User: The target is a TITAN-like protein from Lamiales, possibly a single domain of it.

Target sequence: MADQFQKKRPNPNNNKNAKKKNSEQHEFEFCQVCKLNHNKGRRHIYFPSHKNSLSSLLMRFQSKLSDVKFFVKTPIILRPEHADRSCLWCIFCDCDILELDSTFACGNAIRHLASEEHWKRVKGFMWKHGGEKDRVDSFRISEADFAKVNFELRS

Starting binder: QIEKLQEEIQKVQEQLEEVKDKQQSAIFALLMLIQLLDEKDDDDDDDTKKKKKKARKMIKELRKITAKFRKKLKAKLKKLEKKLAKAEDN

Reply: All structures and outcomes here are computed predictions, not experimental measurements.

User: In round one, can the binder edits F28A and E39I be regarded as beneficial for engaging the target?

Reply: No, they are predicted to be highly detrimental. Binder F28 nestles against target D67, V68, L88 and C106, while E39 meets target I76. The variant has no reliable placement. Losing the ring plausibly empties a largely hydrophobic patch, though neither edit is tested alone.

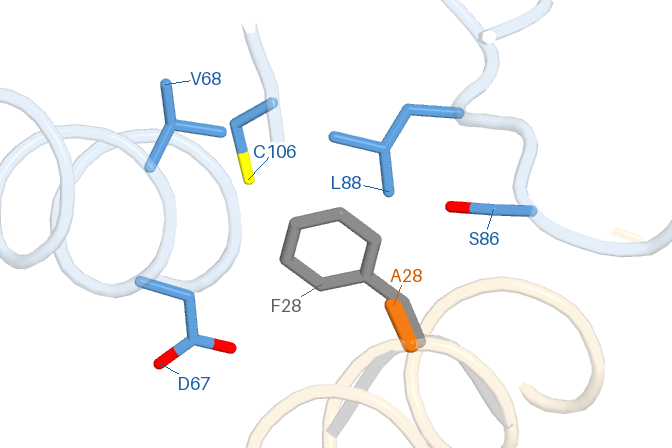
F28A overlaid near target D67, V68, L88 and C106, with the old side chain gray, the new one orange and target residues blue. Only one of the repeated predictions is pictured each time, with dashes for its possible hydrogen bonds; the text follows the consensus of the predictions, so the two can differ.

User: Could Q24R, S25E, I34L and R63F boost binding?

Reply: No, predicted binding falls sharply, and no dependable pose emerges. Originally, binder Q24 hydrogen-bonds to target R9 and I34 touches target H82, while the other two positions make little contact. Arginine at 24 might repel target R9.

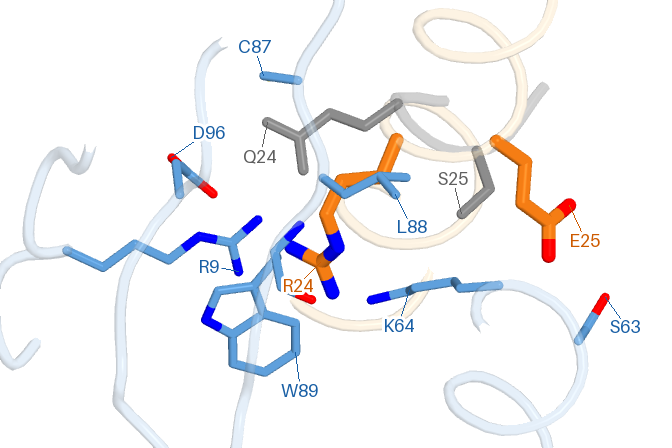
Q24R and S25E overlaid near target R9, K64 and C87.

User: Is the E14L, D21A variant a stronger binder than the parent sequence?

Reply: No, it is predicted to be far weaker, with an uncertain placement. Binder E14 hydrogen-bonds to target S53, and D21 forms salt bridges with target R60 and K64. Nonpolar side chains can supply neither interaction.

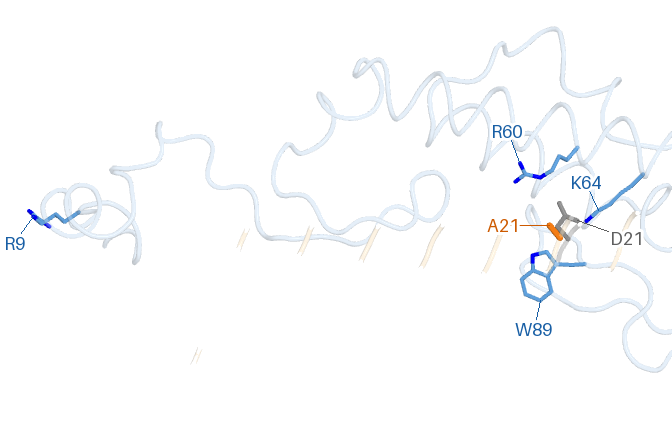
D21A beside target R60, K64 and W89.

User: With E14D, F28K, I34T and Q35K, does the binder hold the target less or more tightly?

Reply: Much less tightly, in the prediction. The pose changes: binder K28 hydrogen-bonds to the backbone of target D84, leaving the ring's patch, and the other edited positions lose their contacts with target S53 and H82.

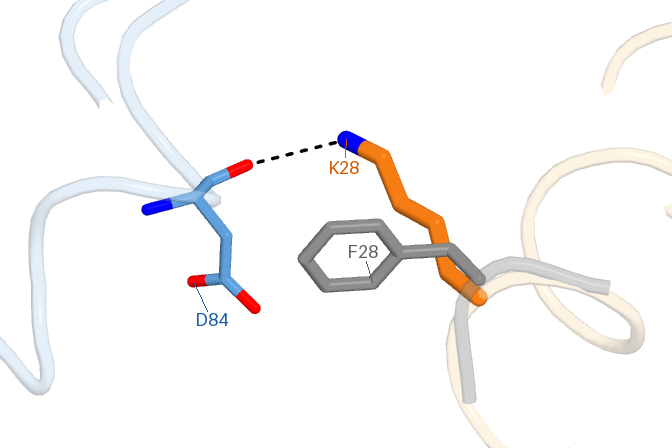
F28K with target D84.

User: Do K20E and F28Y reduce affinity?

Reply: Yes, predicted affinity drops greatly, leaving no trustworthy pose. Binder K20 pairs with target D96, which glutamate would likely repel. Tyrosine keeps the ring but brings a hydroxyl toward target V68 and L88. Either edit could be responsible.

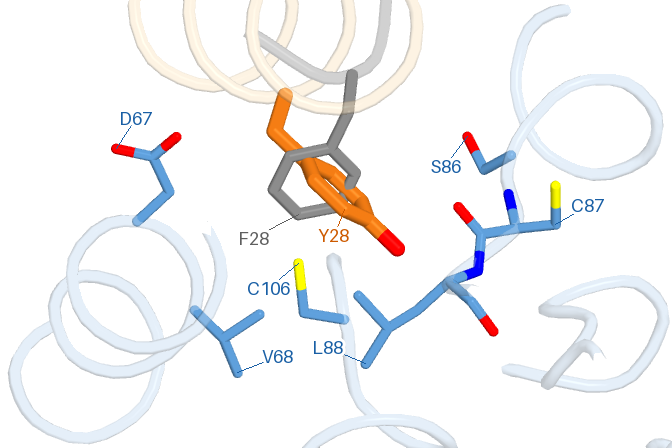
F28Y among target D67, V68, L88 and C106.

User: Can Q10L, E14K, D21Y and E39A be considered beneficial?

Reply: No, they are computed to be very harmful. The parent residues contact target L36, S53, the R60/K64 pair and I76, respectively. The variant cannot be placed reliably, but losing binder D21's charge is again a plausible cause.

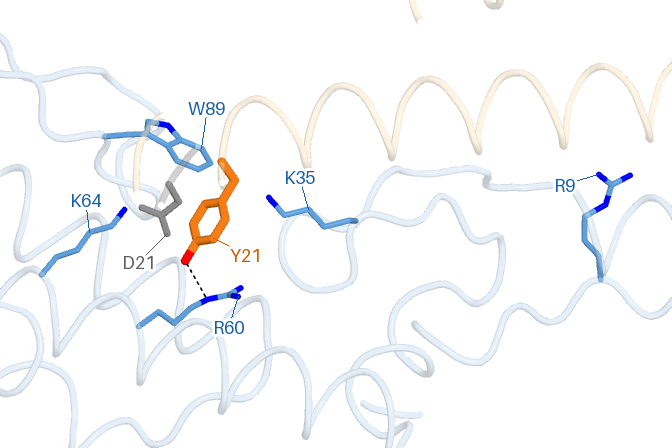
D21Y near target R60, K64 and W89.

User: Could E17D and R63H strengthen binding?

Reply: Yes, predicted binding improves, and both edits enter the parent sequence. The shorter binder D17 keeps the salt bridge to target K35 and the contact with target W89. On the binder's second helix, H63 rests against target R85, which arginine only grazes, perhaps because of charge repulsion. The pose shifts, adding a hydrogen bond from binder Q24 to target K64 but shedding some packing against target I76, R79 and H82.

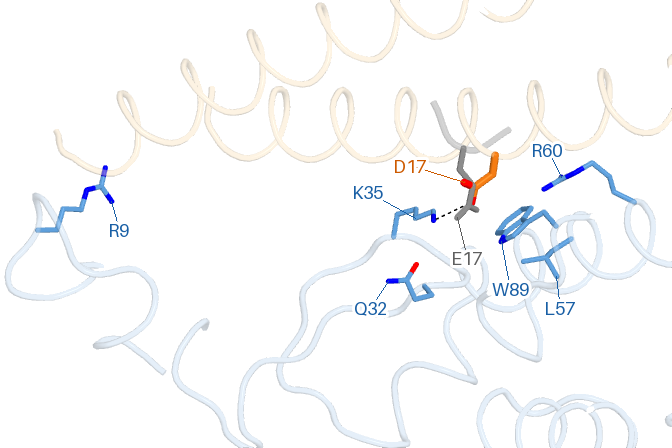
E17D beside target K35 and W89.

User: Is the A29R, M32F variant stronger than this parent sequence?

Reply: Yes, it is modelled as stronger, and both edits carry forward. Binder A29 has no steady partner, whereas R29 forms a salt bridge with target D67. Binder F32 gives up methionine's contact with target D67, keeps target F70 and F71, and reaches target T74 and I76. A ring probably suits those aromatic neighbors, though the salt bridge may matter as much.

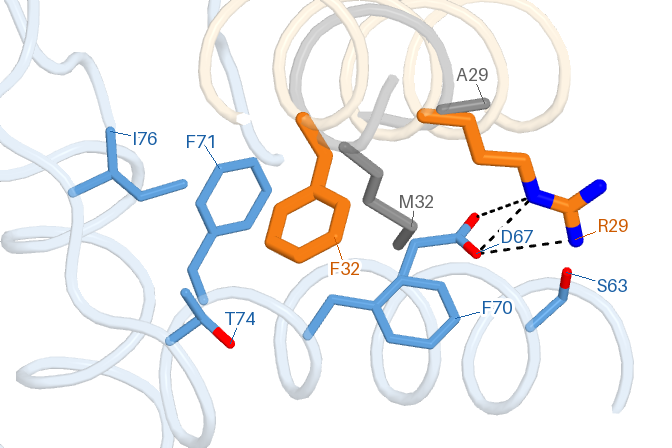
M32F and A29R with target D67, F70, F71, T74 and I76.

User: Does the F28D, Q35M variant bind less or more tightly?

Reply: Far less tightly, by prediction. Binder M35 adds target F71 and A105 to its contacts, but D28 loses the ring's packing and merely brushes target S86. A carboxylate probably fits poorly in a greasy patch bordered by acidic target D67.

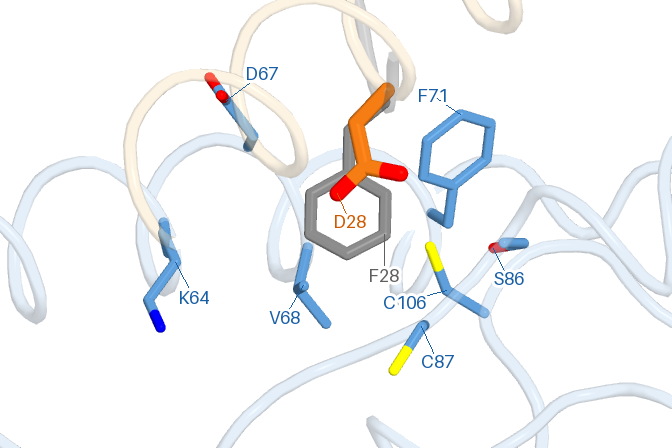
F28D near target D67, V68, S86 and C106.

User: Do D21W and F32I lower affinity?

Reply: Yes, computed affinity falls steeply. Binder W21 gains contacts with target L57, F61 and I91 but forfeits the salt bridges to target R60 and K64. Binder I32 no longer reaches target T74 or I76. The extra packing apparently cannot repay these losses.

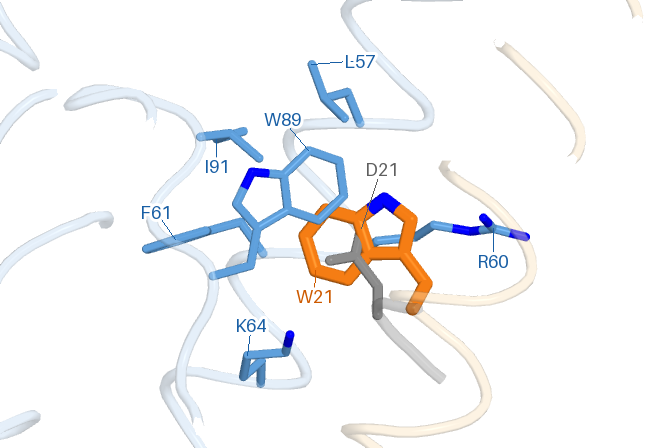
D21W among target L57, R60, F61, K64, W89 and I91.

User: Can S25Y, F28W, F32M and H63Q be regarded as beneficial?

Reply: No, they are predicted to make little difference, so the parent sequence stays. Binder Y25 keeps the hydrogen bond to target D67 and adds one to the backbone of target S63. Binder W28 occupies much of the old patch and reaches target F71, while M32 loses target F70, T74 and I76. Binder position 63 remains marginal. Gains and losses may cancel.

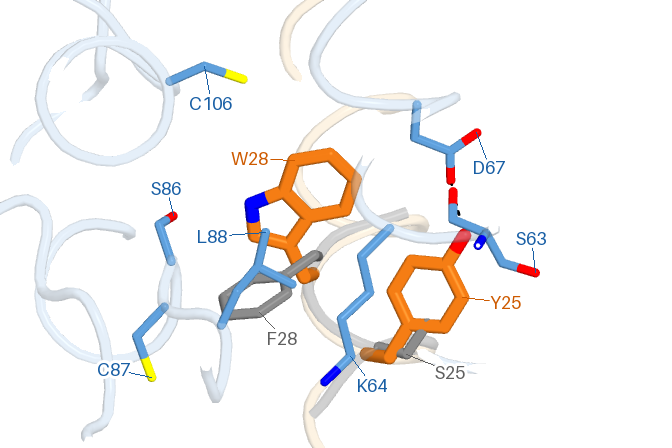
F28W and S25Y with target S63, K64, D67 and L88.

User: Could K20F, Q24G, S25W and F32V boost binding?

Reply: No, binding is expected to weaken greatly, and the pose is unresolved. The edits remove binder K20's salt bridge to target D96, Q24's hydrogen bonds to target K64, C87 and W89, the serine bonded to target D67, and the ring at 32. Glycine may also destabilize the helix.

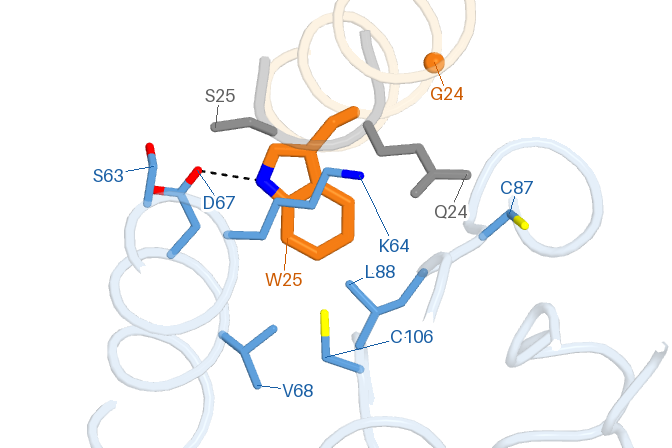
S25W and Q24G near target K64, D67, C87 and L88.

User: Is the I27V, F28L variant a stronger binder?

Reply: No, it is predicted to be weaker. Binder V27 loses a faint contact with target R85. Binder L28 retains target D67 and C106 and gains target F71, but misses target V68 and L88, suggesting that leucine underfills the patch.

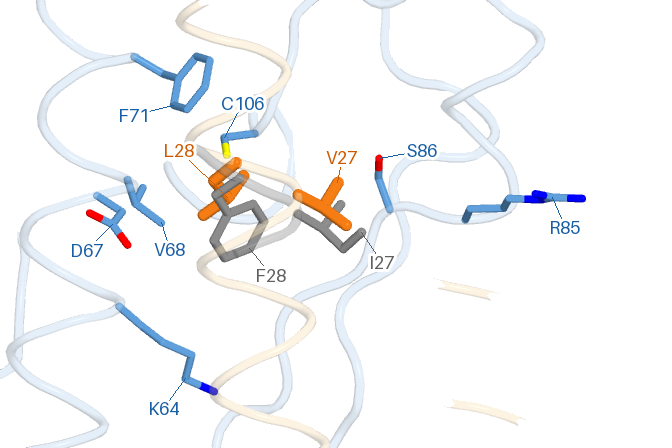
F28L and I27V with target D67, V68, F71, R85 and C106.

User: Do E18I, K20R, Q24E and R56K make binding looser or tighter?

Reply: Tighter, according to the prediction, and all four are kept. Binder E24 turns a hydrogen bond with target K64 into a salt bridge, retaining the backbone bond to target W89 but not C87. Binder I18 still touches target R60, and R20 still pairs with target D96. R56K removes a close like-charge encounter with target R79, which now hydrogen-bonds with binder D38. Better charge matching may explain the gain.

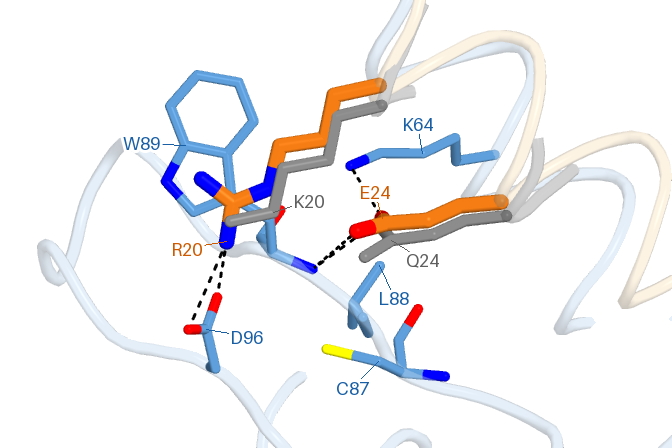
Q24E and K20R beside target K64, W89 and D96.

User: Do Q13D, R20L, L31E and F32L reduce affinity?

Reply: Yes, modelled affinity drops severely, with no convincing pose. In the parent sequence, Q13 touches target F30 and K35, and L31 lies against target H82, R85 and S86. Both become acidic, while the salt bridge to target D96 and the ring at binder position 32 disappear, so no single cause stands out.

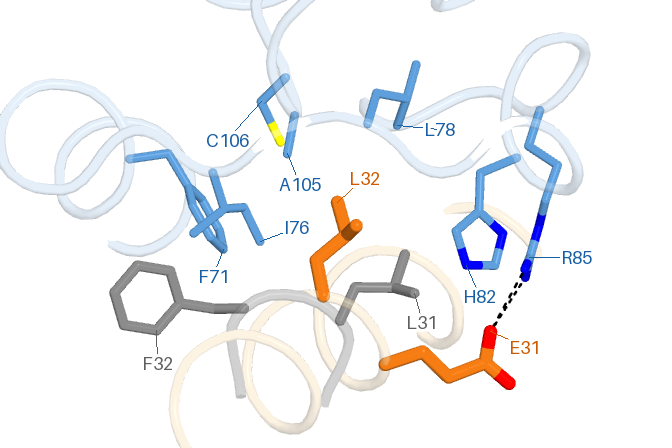
F32L and L31E near target F71, I76, H82 and R85.

User: Which design is best overall?

Reply: The one carrying E17D, E18I, K20R, Q24E, A29R, M32F, R56K and R63H. It is predicted to bind far better than the start, with a confidently modelled interface.

Its sequence: QIEKLQEEIQKVQEQLDIVRDKQESAIFRLLFLIQLLDEKDDDDDDDTKKKKKKAKKMIKELHKITAKFRKKLKAKLKKLEKKLAKAEDN

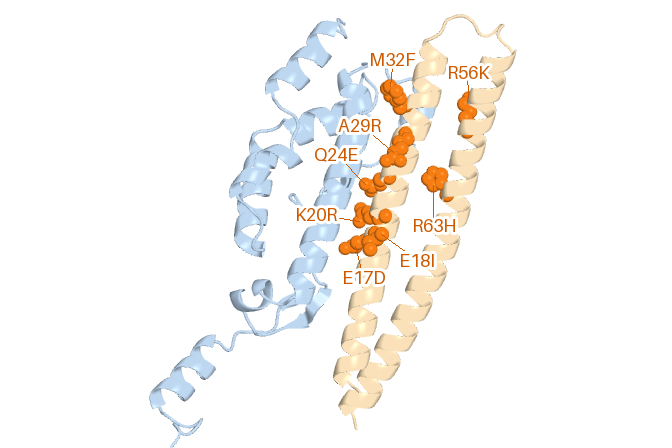
The final complex, with the target pale blue, the binder pale orange and side chains that differ from the start as orange spheres.

User: What does this target want from a binder?

Reply: The predictions favor one long helix presenting a charged stretch followed by a hydrophobic one. Acidic binder residues at 17, 21 and 24 meet target K35, R60 and K64 while resting against target W89. Basic residues at 20 and 29 pair with target D96 and D67. Binder F28 covers target V68, L88 and C106, L31 lies by target H82, and F32 spans target F70, F71 and I76.

The predictions disfavor variants that remove the acid at binder position 21 or the base at 20, put smaller or charged residues at 28, or put branched aliphatic residues at 32. A ring at 28 is no guarantee: tryptophan is tolerated in one combination, while tyrosine fares badly alongside K20E. Because every round combines edits, these single-position preferences remain inferences.